The target is a PilZ domain-containing protein from Bacillaceae.

Target sequence: MRFKRQEAFRYQFGQPLPCTFRIVRIDNKEIESDKGAAEIHDISPRGMRIKTSLDIPPRPRDIQIEVTFMLNDVEFSFIGTLVWQRKTTGDYYYGLQLLLSFQQEEILIREIKRYAVLHNSRQRP

Starting binder sequence: MSEEEEYGEDEYLSEEEYYERVERKARQFGKEYEEVKSRPGLSPEERRFLILKVYLVNIAKLQARQ

A model of the two together, with the target as the first chain:
């Protein structure tokens, strides 16, 4: 991977944020899946960590999902690549790498800052 | 469970383990799985992909039923 951690800040939700997702690509082929439910545990312009009961093994296949969520009454829909999976009791966490446009990143950062003020959430020590 | 430990212990499935896991779960979708499994004229790679597609296209149904 060429990119590095350029972001000193990743917002961790005090209560995980509900979202929906659907799988949109396997390797170089587009697909259309039903929508699944998940929750976002943390987010930055470069990625997010989500949790769901659904088992989507990310490797060795290249799997992309579209994640849709509301933050401060603003709807976001991001496409990202699943990069890791961790099993927990009954659920799975996923690391998702995002590819945001300049405008998507700008709006996301604005709404994260607004959300943080309203909910007094902070990064973990 | 430690979030930091999970970053360093990504699951790495061999190609065989991946398809074994996927196919086991895809069987839950009955007719769709059987149609792909028995379809003539598919290369091994085409069949594996279609089985994976059966699983992922339908995966959210597992939440609706459970």
């Amino acid at each position: 991977m060429r990119f590095k951690r350029q972001e000193a800040f990743r917002y961790q939700f005090g209560q995980p944020l509900p979202c929906t997702f659907r799988i949109v690509r396997i390797d170089n082929k587009e697909i259309e899946s039903d929508k699944g439910a998940a929750e976002i545990h943390d987010i930055s312009p470069r990625g997010m960590r989500i949790k769901t009961s659904l088992d989507i093994p990310p490797r060795p296949r290249d799997i992309q999902i579209e994640v849709t969520f509301m933050l401060n009454d603003v709807e976001f829909s991001f496409i990202g690549t699943l990069v890791w999976q961790r099993k927990t009791t009954g659920d799975y966490y996923y690391g998702l790498q995002l590819l945001l446009s300049f405008q998507q990143e700008e709006i996301l950062i604005r709404e994260i800052k607004r959300y943080a003020v309203l909910h007094n959430s902070r990064q973990r020590p | 469970m430690s979030e930091e430990e999970e970053y360093g212990e990504d699951e790495y499935l061999s190609e065989e383990e991946y398809y074994e896991r996927v196919e086991r779960k895809a069987r839950q979708f009955g007719k769709e799985y059987e149609e792909v499994k028995s379809r003539p004229g598919l290369s091994p790679e085409e069949r594996r992909f279609l089985i994976l597609k059966v699983y992922l296209v339908n995966i959210a149904k597992l939440q609706a039923r459970q």

All structures and binding outcomes described here were computed rather than measured.

## Design 1

With E11G, S14T and K53E, predicted binding was essentially unchanged, so the starting binder remained the parent, the best design so far. In helix 3, K53 had rested on target I31; E53 also reached target I26 and formed a salt bridge with target K29. Loop positions 11 and 14 had little contact either way. Binder E3 lost its salt bridge to target R49, apparently at little cost.

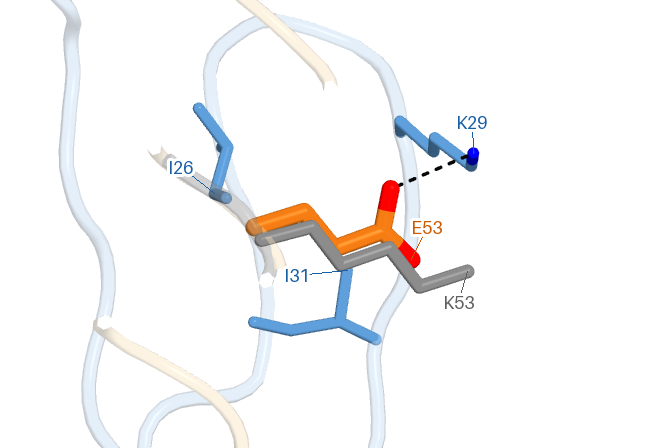
K53E beside target I26, K29 and I31, with the old side chain gray, the new one orange and target residues blue. The close-ups each come from a single predicted structure, whose polar contacts are dashed; a bond that most other predictions lack is treated as absent in the text.

## Design 2

Q63S reduced predicted binding. From helix 3, the glutamine had hydrogen-bonded to target T52, S53 and the A37 backbone. Serine, probably too short to reach these partners, kept only the contact with target L54.

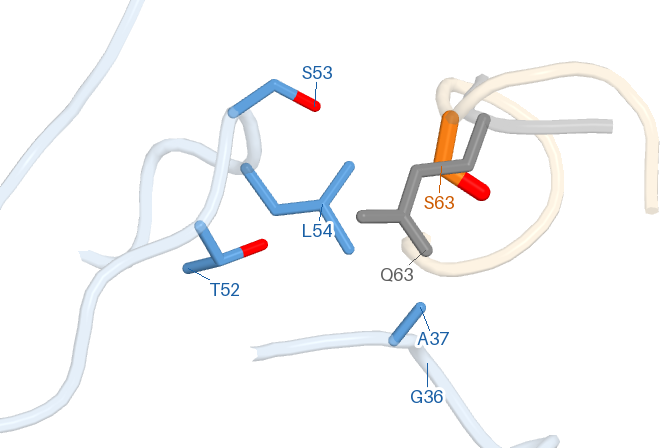
Q63S with target A37, T52, S53 and L54.

## Design 3

K25L ranked level with the parent. This helix 1 position traded a salt bridge with target D55 for nonpolar contact with target P57, so the charge pair seemed replaceable.

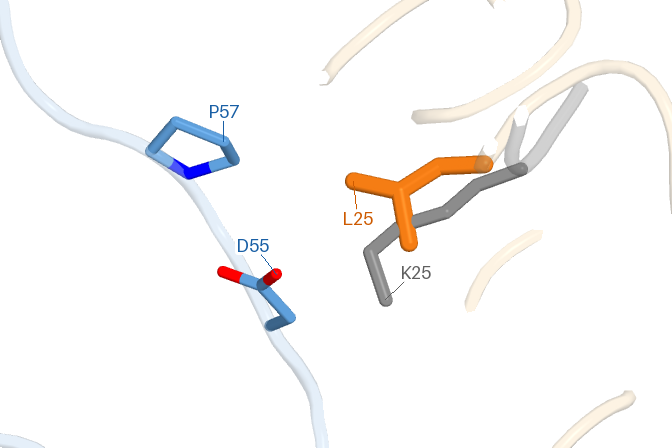
K25L with target D55 and P57.

## Design 4

A60K was expected to hurt badly. Both side chains lay against target D34 from helix 3, but binder K61 lost its salt bridge to that aspartate and binder Q63 its hydrogen bond to target S53. A long, charged residue may have unsettled its neighbors.

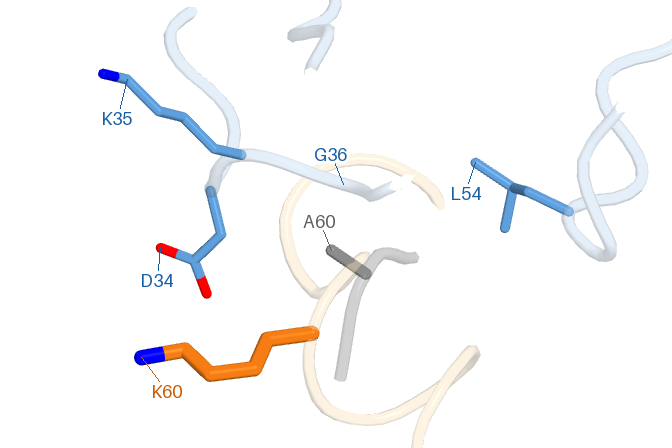
A60K with target D34, K35, G36 and L54.

## Design 5

D10I made no real difference to predicted binding. The loop residue gave up its salt bridge with target R59 but lay against both R59 and W84, suggesting that nonpolar contact served about as well.

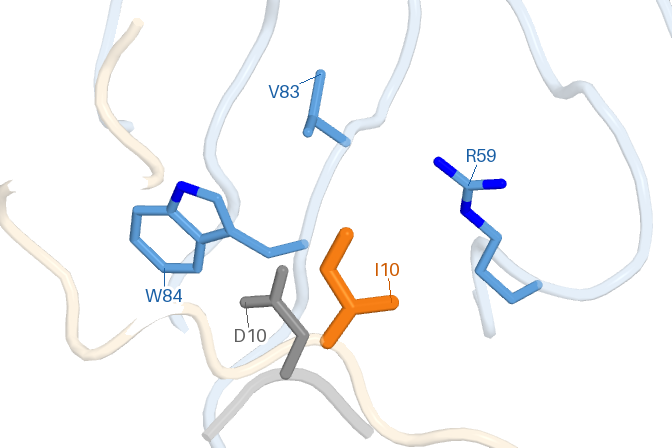
D10I with target R59, V83 and W84.

## Design 6

Together, E3S, Y12D and Q63L ranked lower. In the binder's loop, S3 let go of target R49, while D12 replaced tyrosine's packing against target R59 with a salt bridge. Binder L63 covered target G36, A37 and L54 without glutamine's hydrogen bonds, a possible cost that could not be separated from the loop mutations.

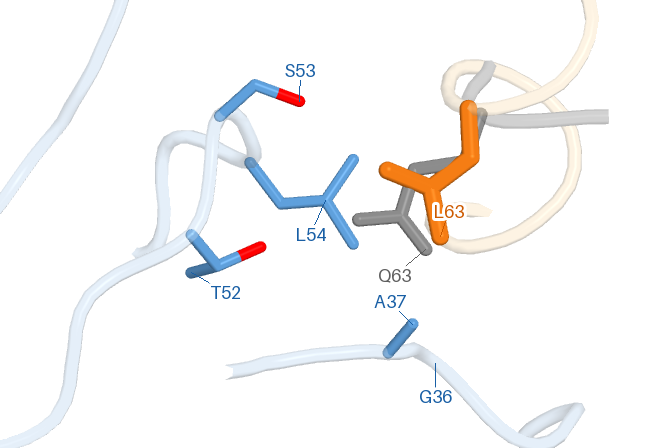
Q63L with target G36, A37, T52, S53 and L54.

## Design 7

Predicted binding fell with Y19L, V57K and L62A. Leucine at 19, in helix 1, could not keep tyrosine's hydrogen bond to target R61. In helix 3, K57 retained the backbone hydrogen bond to target D34 and added contact with target S33, while position 62 still only grazed target L54. Binder K61 and Q63 also lost polar contacts, leaving several plausible causes.

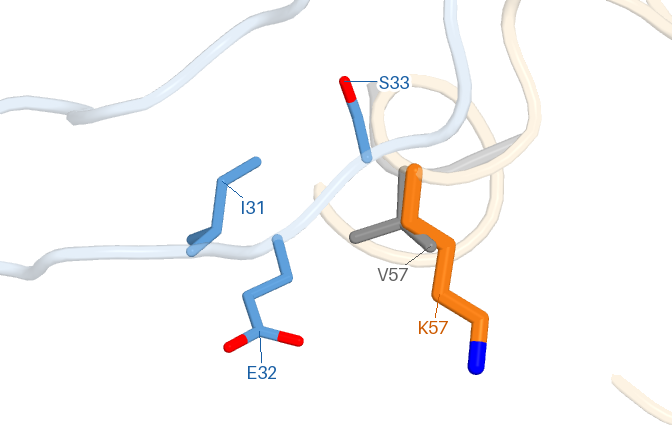
V57K with target I31, E32 and S33.

## Design 8

The combination of E34R, I51L and I59M ranked far below the parent. Binder positions 34 (helix 2) and 51 (helix 3) had no lasting target contact before or after. Binder M59 kept isoleucine's contact with target L54 and extended to target F21 and I23. These contacts did not explain the drop.

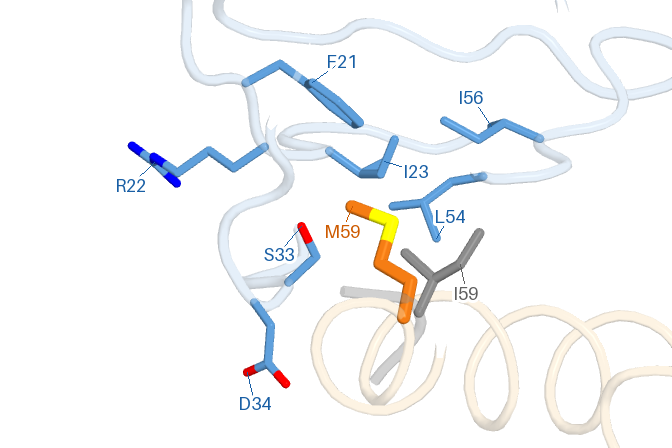
I59M with target F21, I23 and L54.

## Design 9

R21Q was expected to hurt. The helix 1 arginine had formed a salt bridge with target D55, lain against target P57 and hydrogen-bonded to target Q85. Glutamine merely brushed D55 and P57, probably lacking both the reach and the charge.

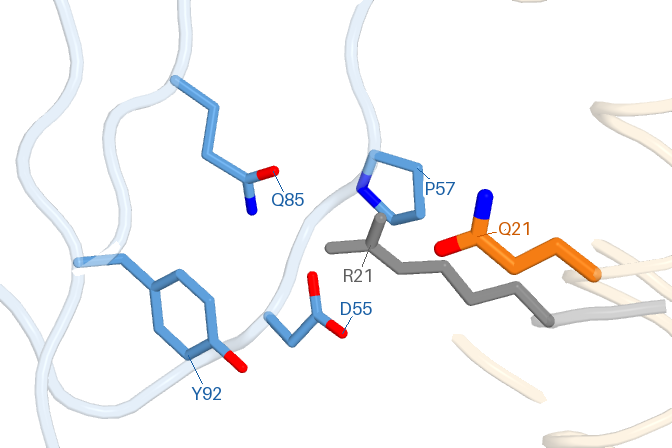
R21Q with target D55, P57 and Q85.

## Design 10

Y18Q, F49W and Q63L improved predicted binding, and all were carried into the new parent. In helix 3, W49 kept phenylalanine's contacts with target I26 and K29, spread to target I31 and R61, and hydrogen-bonded to the I26 backbone, as an indole NH can. In helix 1, Q18 touched only target P60, where tyrosine had also engaged P57, R59 and R61. Binder L63 again exchanged hydrogen bonds for packing. The tryptophan was a plausible source of the gain, but no design isolated it.

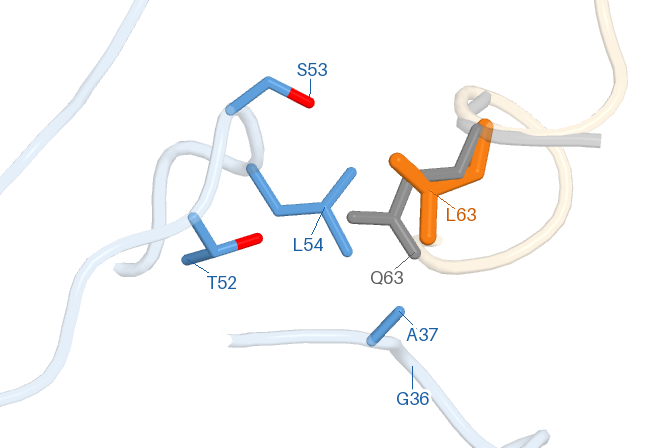
Q63L with target G36, A37, T52, S53 and L54.

## Design 11

Y55F ranked lower than the new parent. The helix 3 ring still met target D55 and now also P57, but without its hydroxyl the hydrogen bond to the target's D55 backbone disappeared. Binder W49 lost its hydrogen bond too, and both losses may have mattered.

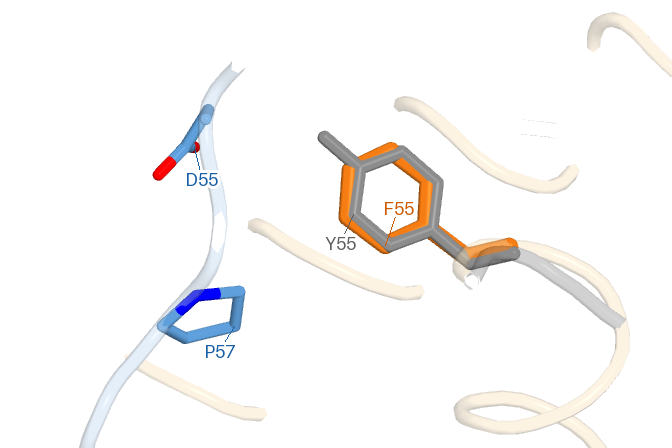
Y55F with target D55 and P57.

## Design 12

Predicted binding held steady with R48H. Either side chain at this helix 3 position only skimmed target R61, so there was presumably little to lose.

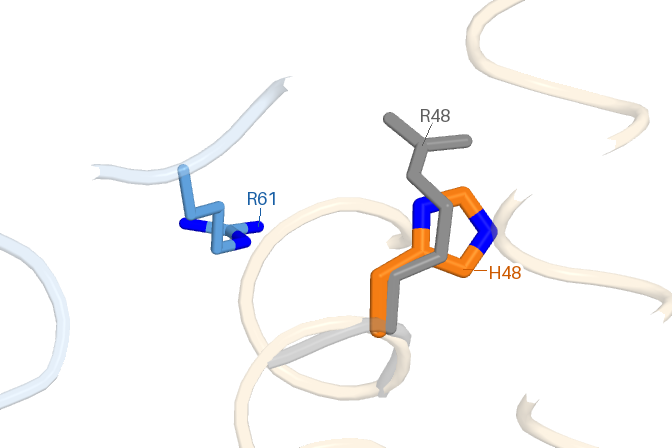
R48H with target R61.

## Design 13

A60W reduced predicted binding. Where alanine had met only target D34, tryptophan spanned target F21, I23, S33 through G36, and L54, and hydrogen-bonded to the D34 backbone. However, binder V57 lost its backbone bond to D34, and binder L63 left target G36 and A37. The ring may have made room for itself at its neighbors' expense.

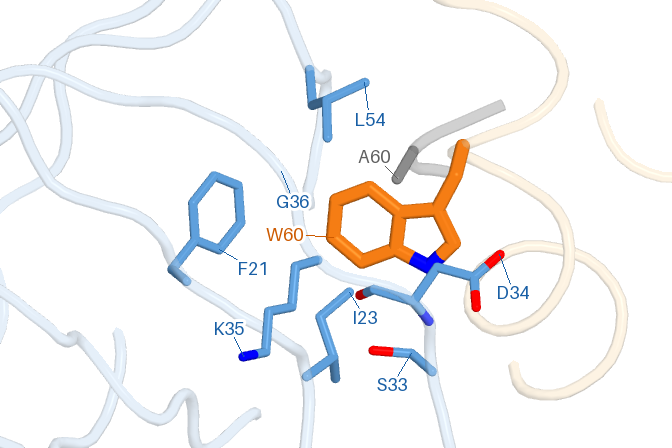
A60W with target F21, I23, D34 and L54.

## Design 14

With Q18F, predicted binding was sharply reduced. The side chain left target P60 for I56, P57 and R61, and the binder shifted on the target. Binder E15 and Y19 came away from target P60, and Y19 lost its hydrogen bond to target R61. Since the starting binder accommodated tyrosine here, the shift seemed a likelier cause than ring size alone.

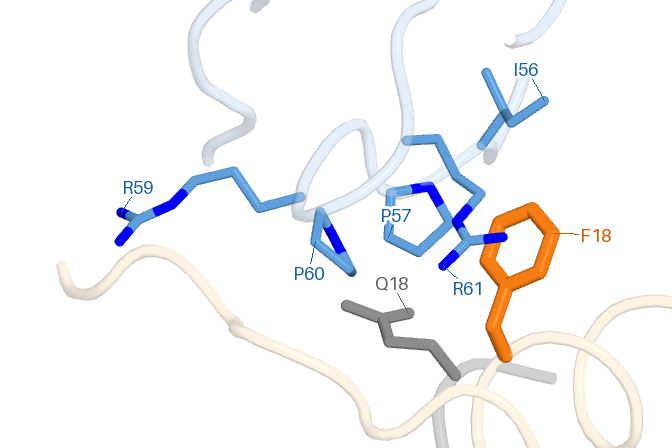
Q18F with target I56, P57, P60 and R61.

## Design 15

V22M, K53Y and L63M were jointly expected to hurt. In helix 1, M22 settled onto target P57, which valine had hardly reached. Binder Y53 added target I26 to its I31 contact, and M63 kept leucine's partners. The cost may have arisen nearby, where binder E45 and W49 lost hydrogen bonds to target R61 and I26, respectively.

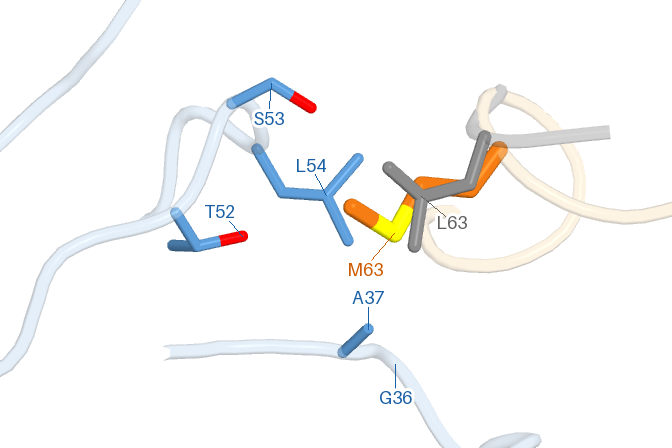
L63M with target G36, A37 and L54.

## Design 16

A60V ranked higher and became the parent. Valine kept alanine's contact with target D34 and added target I23, S33, K35 and L54. Given the results with lysine and tryptophan, this hollow appeared to suit a compact hydrophobic group. Binder V57 lost its backbone bond here too, so that loss alone was unlikely to explain the tryptophan result.

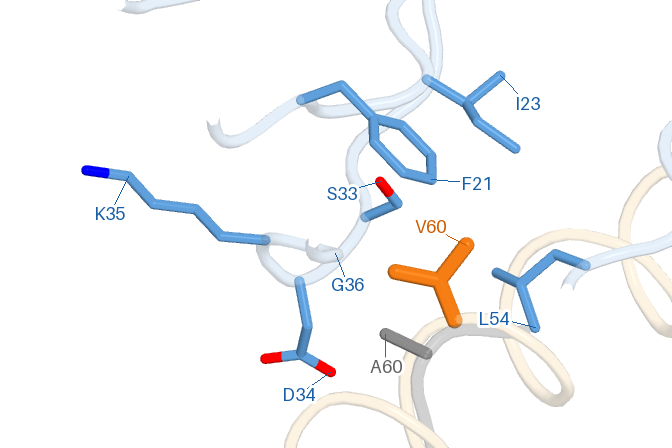
A60V with target I23, S33, D34, K35 and L54.

## Design 17

E6I, E15P and L56K greatly reduced predicted binding. The binder could not be placed reliably, so its new contacts were unknown. In the parent, loop residue E6 had grazed target K87, E15 in helix 1 had touched target P60, and L56 in helix 3 had nestled among target I23, I26 and I56. Burying a charge among isoleucines would be costly, though proline might also have disturbed helix 1.

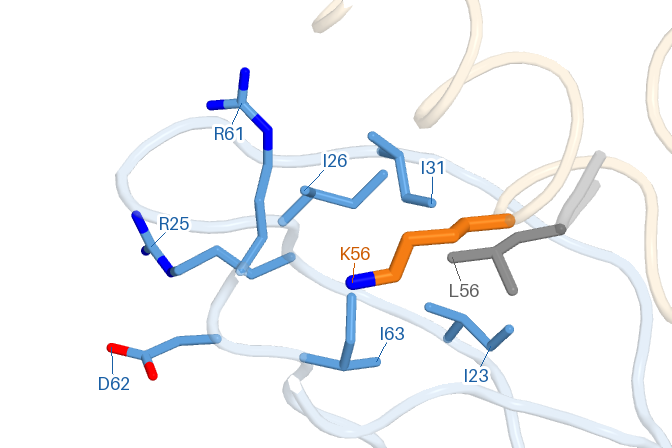
L56K laid onto the parent's pose, with target I23, I26 and I31.

## Design 18

R21A, V22A and K53T ranked much lower, leaving the parent in place. Again, no dependable binding geometry emerged. In the parent, R21 had paired with target D55, V22 had just reached target P57, and K53 had rested on target I31. Losing the arginine fitted the R21Q result, but the other mutations could have contributed.

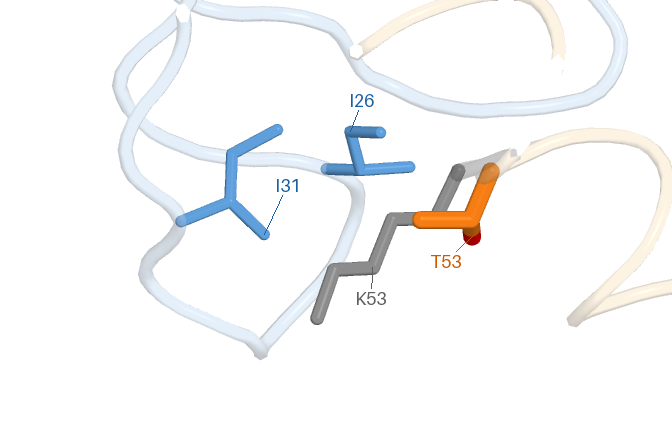
K53T with target I26 and I31.

## The final design

Design 16 was the best overall. It carried Y18Q, F49W, A60V and Q63L, ranked above the starting binder and had a confidently predicted interface.

Final binder sequence: MSEEEEYGEDEYLSEEEQYERVERKARQFGKEYEEVKSRPGLSPEERRWLILKVYLVNIVKLLARQ

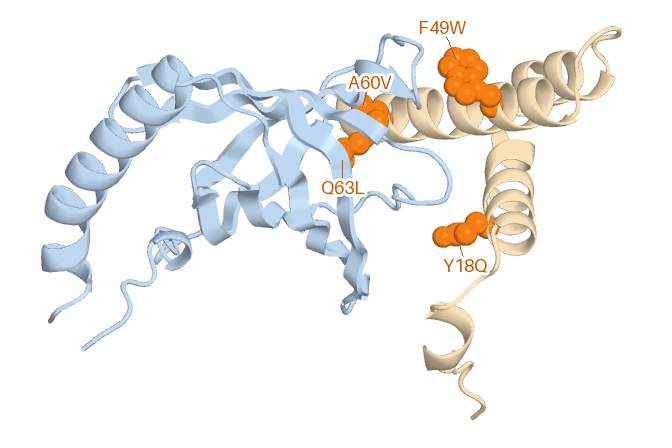
The whole final complex, with the target pale blue, the binder pale orange and side chains that differ from the start as orange spheres.

## What this target wants

The predictions favored a largely hydrophobic face on binder helix 3. There, W49, L52 and L56 gathered around target I26, while I59, V60 and L63 covered target L54. Valine suited position 60 best among the residues tried, and tyrosine at 55 supplied a hydrogen bond to the target backbone. Binder Q18, W49 and L63 were supported only as a set.

From helix 1, the predictions favored arginine at 21, paired with target D55, and a pose that kept Y19 against target P60 and R61. Binder positions 10, 25 and 48 tolerated the substitutions tried.

The predictions argued against lysine or tryptophan at binder position 60, phenylalanine at 18 or 55, serine at 63, shortening R21 and, less certainly, a charge at 56. Added contact alone was a poor guide, since larger side chains often gained partners while their neighbors lost hydrogen bonds.